Researcher: The target is bacterial 6-carboxy-5,6,7,8-tetrahydropterin synthase.

Target sequence: MANIYTDSMYEVTVQHTFSAAHAITLGGQAEPIHGHDWRVHVTLAGQSLDDDGLLCDFHAVEEALGAICQPFHNRSLNEITPFDRLNPTAELVARHIADRLALSKALSSDRLHIASVSVEEAPGCTATYRPERRP

Starting nanobody, numbered sequentially: QLQLVETGGGLVKPGGSLRLSCVVSGFISDNSLLAWVRQAPGKELEWVSSIFWDGGMAYYEDSVKGRFTISTDNAKNTLYLQMSSLKPEDTAVYYCARISLSDSGRREFHWGQGTQVTVSS

Predicted starting complex, target first:
């Protein structure tokens, strides 16, 4: 009997870390600024591999992810677009990374999409954003 | 309504320089990707360079690296392409494009009308 998971996909995960501080606003009140080591996991998915048996170019993806995160490194997120005007929650950081990566050249292939972006701002405290898949 | 208008094209000798401008009318988010795409006579569209509206993550096609510089001026709602050391192979119509994600996560493209760059002796 066929498995209820009828569509097979390859997934790859790329990881990046950066150190940044942030202050979030809760109920209209700004919390004190706090520093974290942020761990990002980007999971890419697709059904087909290239002629070399690869879903994607890991180097290109790693370079794009690093470039997206580099402005945050050793900074306060509250000073960096878009978090100079958006609450720099782990959820919104994950969404920001996903949106920028989805527009990068590394993700230009129709074979490849972002399945999820996870951002861990502290051990055990992870937010995951799952972009809506193209129909 | 978002509109993109390119200017700055023209005729230039090999080794010369031009600066293309793309004025954007309408709302554009910091997460919008701005690009220059060109089409040489009888050729397909070729991605030249891109940059996020906030100035981040500039990319260049290998054939233009070191010769072209992409930049934005958000105060003027303008995207630039500084082209130097121009070669006859750079002859093309250059289009400005904005690429964004729709609410459904699909890439949306907005294009300008293009500006002609001709590099000839």
């Amino acid at each position: 009997m066929a498995n209820i998971y009828t569509d097979s996909m390859y997934e790859v995960t790329v990881q990046h870390t950066f150190s940044a501080a942030h202050a979030i606003t809760l109920g209209g009140q700004a919390e004190p600024i706090h520093g974290h080591d942020w761990r990002v996991h980007v999971t890419l998915a697709g059904q087909s591999l290239d002629d070399d048996g690869l879903l994607c170019d890991f180097h290109a993806v790693e370079e794009a992810l690093g470039a997206i995160c580099q402005p945050f490194h050793n900074r306060s997120l509250n000073e960096i677009t878009p978090f100079d005007r958006l609450n720099p929650t782990a959820e919104l950081v994950a969404r920001h990374i996903a949106d920028r990566l989805a527009l990068s050249k590394a993700l230009s292939s129709d074979r490849l999409h972002i399945a999820s972006v996870s951002v861990e701002e502290a051990p055990g405290c992870t937010a995951t954003y799952r972009p809506e898949r193209r129909p | 309504q978002l509109q993109l208008v390119e200017t700055g094209g023209g005729l230039v000798k090999p080794g010369g320089s031009l600066r293309l401008s793309c004025v954007v009318s309408g709302f554009i988010s910091d997460n919008s990707l701005l690009a220059w795409v060109r089409q040489a006579p009888g050729k397909e569209l070729e991605w030249v360079s891109s940059i996020f509206w906030d100035g981040g993550m500039a990319y260049y096609e290998d054939s233009v690296k070191g010769r072209f510089t992409i930049s934005t001026d958000n105060a003027k709602n303008t995207l630039y392409l500084q082209m130097s050391s121009l070669k006859p192979e750079d002859t093309a119509v250059y289009y400005c494009a904005r690429i964004s994600l729709s609410d459904s996560g699909r890439r949306e493209f907005h294009w300008g009308q293009g500006t002609q760059v001709t590099v000839s002796s």

Modeller: Every structure and binding outcome here is a computational prediction, and none comes from an assay.

Researcher: What does G105N do in the binder's CDR3?

Modeller: It is predicted to impair binding, so the starting design remains the current lead. G105 has no stable contact with the target, yet the asparagine variant cannot be placed reliably. The loop may need a backbone shape that glycine adopts more easily.

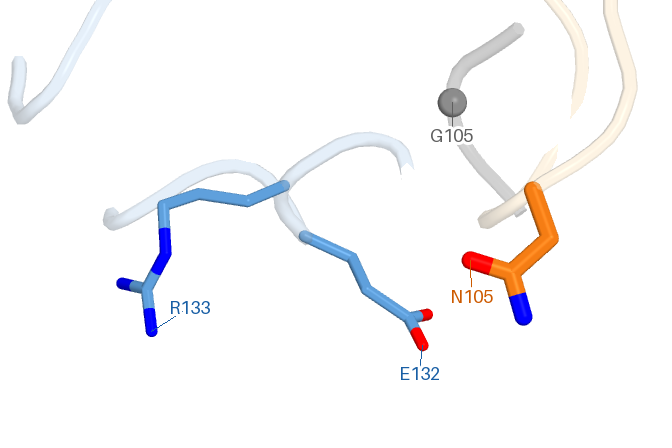
G105N overlaid on the earlier design's pose near target E132 and R133, with the old side chain gray, the new one orange and target residues blue. The close-ups each come from a single predicted structure, whose polar contacts are dashed; the description keeps to bonds found in a majority of the models.

Researcher: And G56N, in CDR2?

Modeller: That mutation is predicted to be neutral and is not kept. Glycine makes no lasting contact, and asparagine only grazes target R100. Elsewhere, binder N31 gains packing against R100 while binder R106 loses it against target R134, changes that may offset each other.

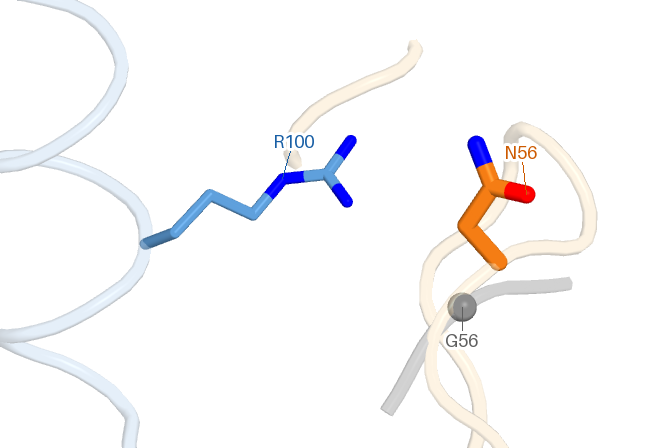
G56N beside target R100.

Researcher: How does R107V in CDR3 fare?

Modeller: It is expected to hurt. The arginine hydrogen-bonds to the backbone of target A102, S104 and L107 and rests against S108, where a helix gives way to a loop. Valine has neither the reach nor the side-chain donors for those bonds, which probably explains why no convincing complex emerges.

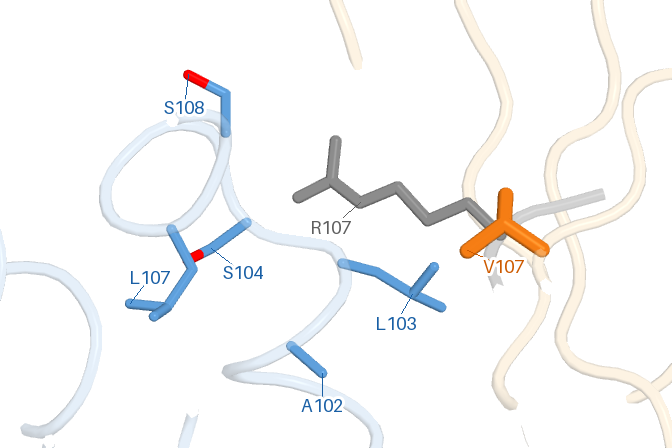
R107V overlaid on the earlier design's pose, with target A102, L103, S104, L107 and S108.

Researcher: What about F109H, further along that binder loop?

Modeller: The variant is less likely to bind, by the model. F109 has no consistent target partner, so lost contacts do not explain why the placement becomes uncertain. Perhaps the hydrophobic ring supports CDR3 in a way that the more polar histidine cannot.

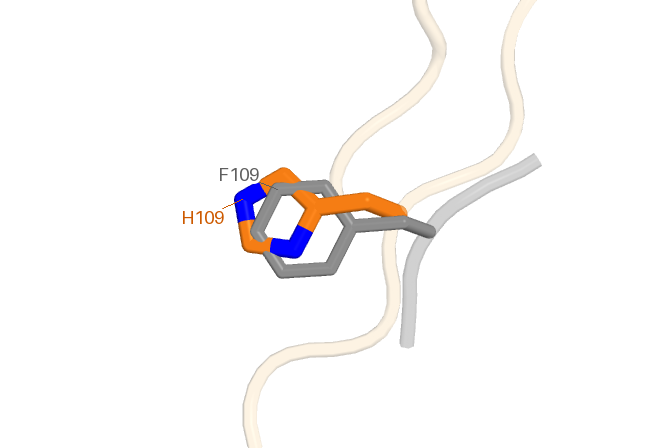
F109H, with no target residue near enough to draw.

Researcher: The next step is M57Y, in CDR2. What happens?

Modeller: It is predicted to improve binding and becomes the current lead. Methionine lies against the target's helical A64, A67 and I68. Tyrosine keeps both alanines and trades I68 for target S104, so its broad ring may cover this patch well. The gain comes despite lost packing between binder L101 and target A102, and between binder R106 and target R134.

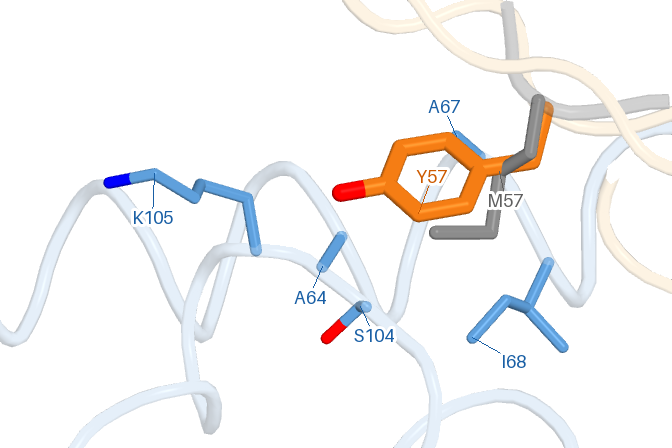
M57Y among target A64, A67, I68, S104 and K105.

Researcher: What does Y59E, also in CDR2, do on that background?

Modeller: It is predicted to boost binding and is carried forward with Y57. Tyrosine simply leans on target K105, whereas glutamate keeps that contact and adds a hydrogen bond to the lysine's backbone. A negative charge probably also suits the positive side chain nearby.

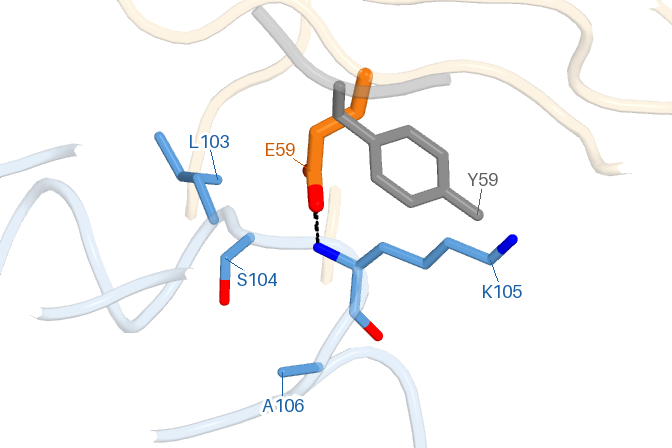
Y59E with target L103, S104, K105 and A106.

Researcher: How does G105N behave with those two mutations present?

Modeller: It is predicted to diminish binding sharply, and glycine stays. Again a residue without a steady contact is replaced and the model cannot settle on a complex. The repeat suggests that CDR3 needs glycine's flexibility or small size here.

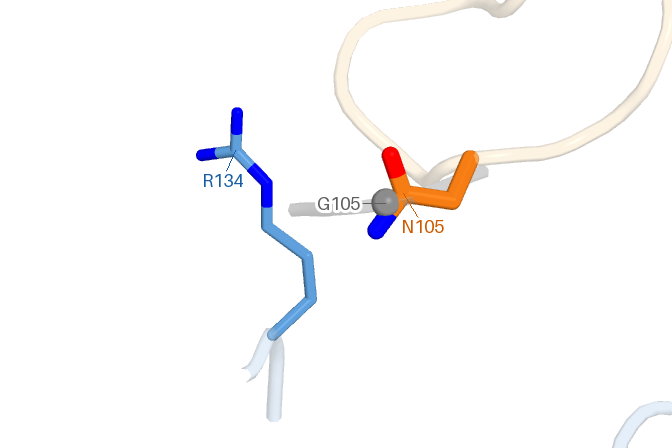
G105N near target R134.

Researcher: What comes of N31W in CDR1?

Modeller: The mutation is predicted to be deleterious. Asparagine's hydrogen bond to target R100 gives way to tryptophan packing against target T81 and P82, and binder R107 loses its contact with target S108. The added bulk apparently does not repay those losses.

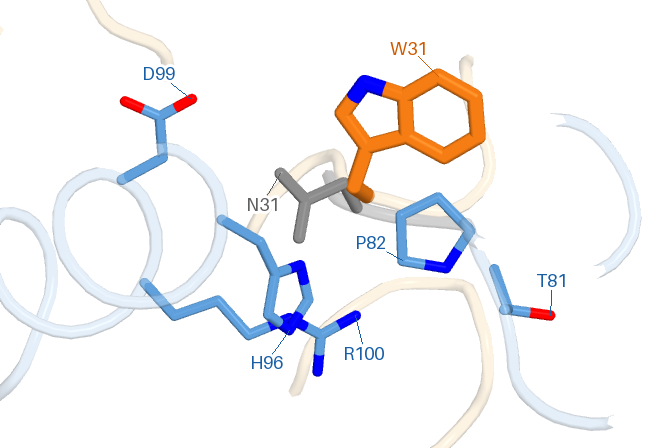
N31W with target T81, P82, H96, D99 and R100.

Researcher: And R106W in CDR3?

Modeller: It is expected to hurt. R106 has no regular partner in the current lead, while tryptophan settles against target R134 and P135. However, neighbouring binder R107 loses its hydrogen bonds to the backbone of target L103 and S104, along with its packing against L103. The new contact may pull the loop away from a more useful grip.

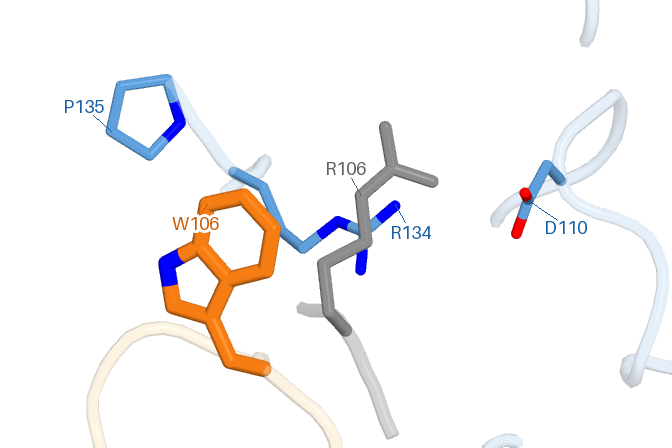
R106W near target D110, R134 and P135.

Researcher: What if D54G in the binder's CDR2 comes with S104K in its CDR3?

Modeller: Together they are predicted to impair binding severely. D54 forms a salt bridge with target R100, and binder S104 just brushes target R134 and P135. The double variant has no dependable placement. Glycine cannot make the bridge, and lysine may put a positive charge near R134, but the two effects cannot be separated.

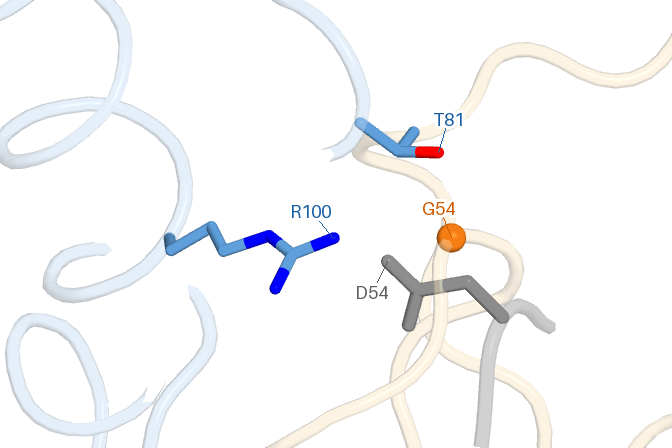
D54G with target T81 and R100.

Researcher: How about L101K with R106T, both in CDR3?

Modeller: By the model, that design is less likely to bind. Binder L101 sits against target L103, whereas lysine meets A102 instead. Position 106 makes no stable contact as either arginine or threonine. Losing the hydrophobic leucine pairing is a plausible cause, although this step does not isolate it.

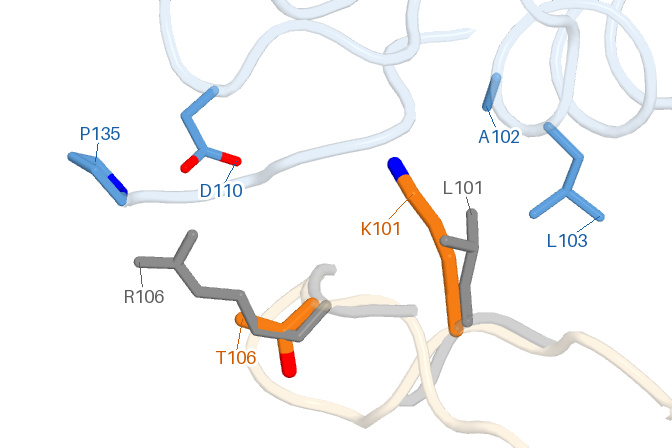
L101K and R106T with target A102, L103, D110 and P135.

Researcher: Back in CDR1, what does N31E do?

Modeller: It is predicted to be neutral, so N31 stays. A hydrogen bond to target R100 is exchanged for a salt bridge with target R85. Taken with the tryptophan result, this suggests that position 31 can swap one polar partner for another more readily than it can take a bulky ring.

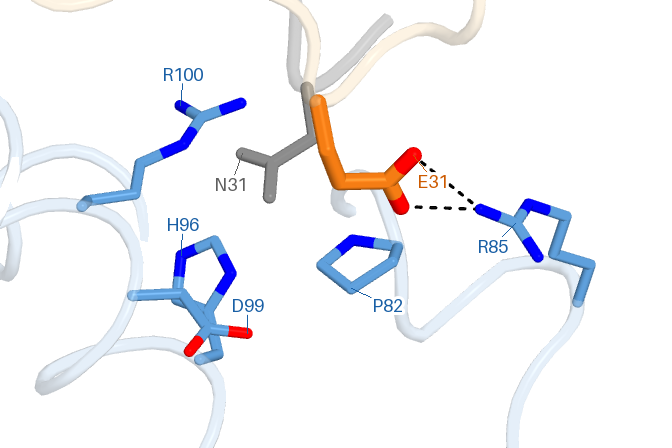
N31E with target P82, R85, H96, D99 and R100.

Researcher: What does G56N do now that CDR2 carries Y57 and E59?

Modeller: Here it is expected to help, and it joins the current lead. Where glycine had no steady partner, asparagine lightly touches target P71 and R100. Such faint contacts do not explain the gain well. Since the same mutation was neutral earlier, its value seems to depend on the surrounding loop.

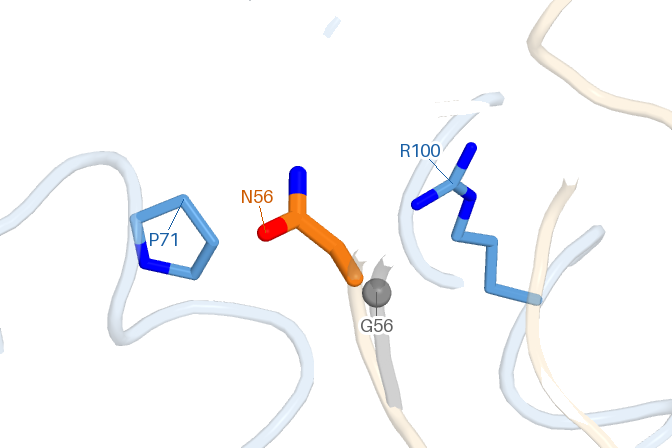
G56N near target P71 and R100.

Researcher: What follows from D30Y in CDR1 together with I99F in CDR3?

Modeller: The pair is predicted to be strongly deleterious. Tyrosine keeps the contact with target T81 and the backbone hydrogen bond to R100, and adds P82, but gives up the salt bridge with R85. Binder position 99 only skims target L103 either way.

Further off, target K105 loses its packing with binder E59 and its salt bridge with binder D62, while binder R107 shifts a hydrogen bond from the backbone of target L103 to that of L107. The lost charge pairs may matter most, but neither mutation can be blamed alone.

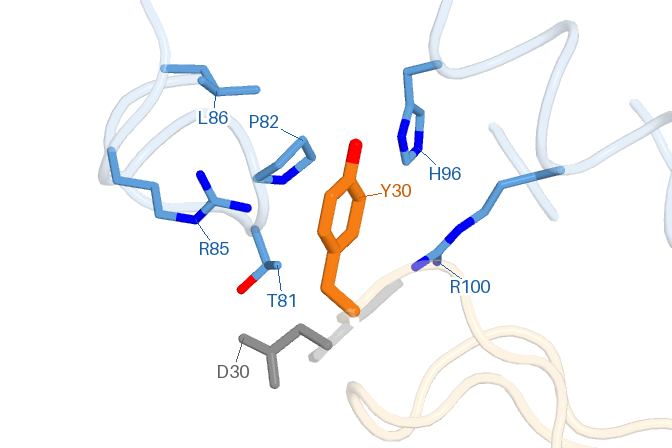
D30Y with target T81, P82, R85, L86, H96 and R100.

Researcher: And D54E with E59R, both in CDR2?

Modeller: That variant is far less likely to bind, by the model. In the current lead, D54 touches target T81 and pairs with R100, while E59 lies against target S104 and K105 and bonds to the K105 backbone. The variant yields no trustworthy complex. Glutamate may be too long at 54, and arginine at 59 may repel K105, so either or both could be responsible.

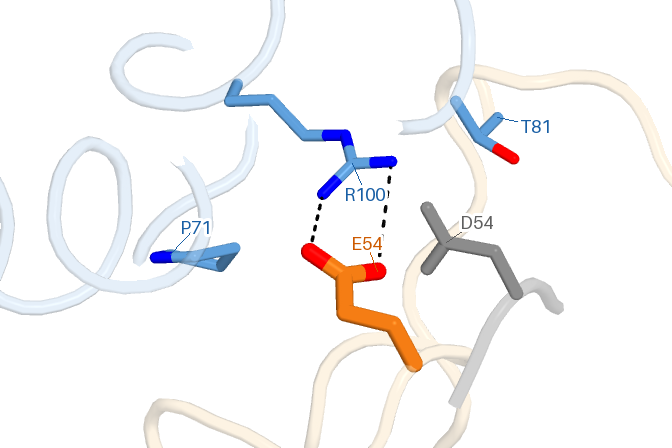
D54E with target P71, T81 and R100.

Researcher: What about E59D in the binder's CDR2 with S104R in its CDR3?

Modeller: They are predicted to diminish binding greatly. The shorter aspartate hardly reaches target K105, losing glutamate's packing and hydrogen bond, and the bridge from binder D62 to K105 also disappears. Serine at binder position 104 grazes target R134 and P135, and arginine only extends that light touch to E132 and R133. Charge alone may be insufficient at 59, though the second mutation clouds that reading.

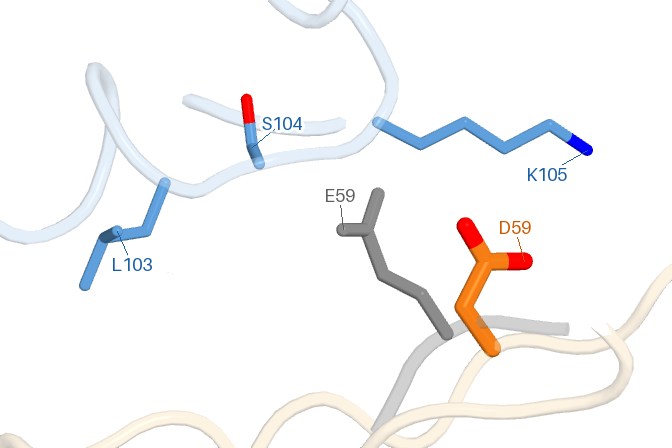
E59D with target L103, S104 and K105.

Researcher: How do W53P and Y57M fare together in CDR2?

Modeller: They are predicted to be beneficial, and both are kept. Neither tryptophan nor proline at 53 holds a target contact, and methionine covers the same target residues as tyrosine does in the current lead: A64, A67, I68 and S104. Binder N56, however, gains hydrogen bonds to target R100 and the backbone of A67. Meanwhile binder L101 leaves target A102, and binder R107 loses its bonds to the backbone of target L103 and S104.

Proline may reshape CDR2 to position N56. Tyrosine was favored over methionine earlier, so this step does not show that methionine is better by itself.

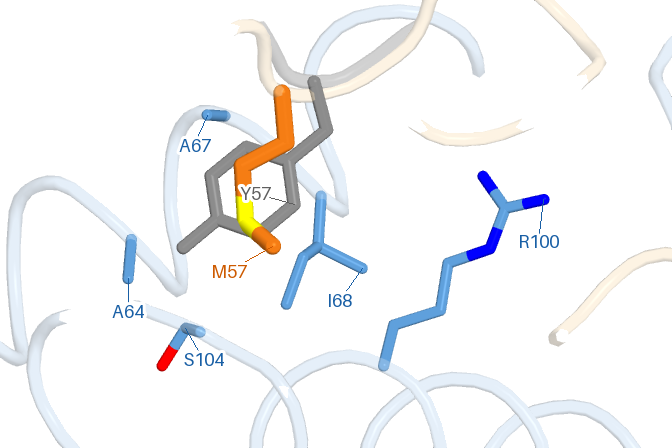
Y57M among target A64, A67, I68, R100 and S104.

Researcher: Which design is best overall?

Modeller: The one carrying W53P, G56N and Y59E, with position 57 back at methionine. By the model, it is far more likely to bind than the start, and its interface is predicted with confidence.

Final sequence: QLQLVETGGGLVKPGGSLRLSCVVSGFISDNSLLAWVRQAPGKELEWVSSIFPDGNMAEYEDSVKGRFTISTDNAKNTLYLQMSSLKPEDTAVYYCARISLSDSGRREFHWGQGTQVTVSS

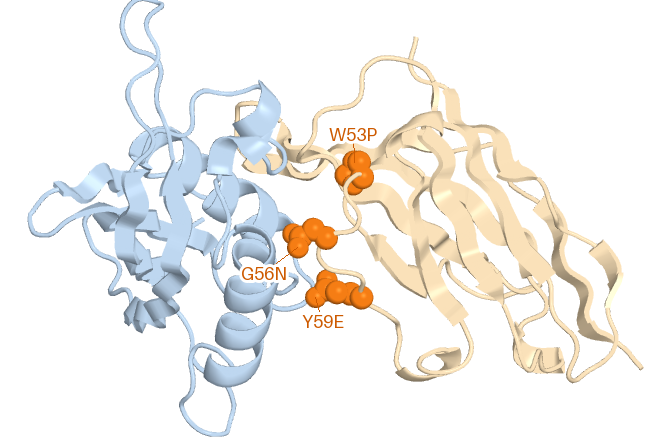
The whole final complex, with the target pale blue, the binder pale orange and side chains that differ from the start as orange spheres.

Researcher: What does this target want from a binder?

Modeller: The predictions favor acidic side chains facing its basic ones: binder D30 at target R85, D54 at R100, and E59 and framework D62 at K105. That lysine is also held by packing from binder W47 and a backbone hydrogen bond from Y60. Binder asparagines supply further hydrogen bonds, N31 to target H96 and R100, and N56 to target A67 and R100.

They also favor hydrophobic cover, with binder L33, F52 and L101 around target L103, and methionine or tyrosine at 57 against the target helix bearing A64 and A67. In CDR3, they favor keeping R107 to reach the target backbone, along with G105 and F109, which probably support the loop.

The changes to avoid are tryptophan at binder position 31 or 106 and, judging only from paired mutations, removing or resizing the acids at 30, 54 and 59 or putting a charge at 101.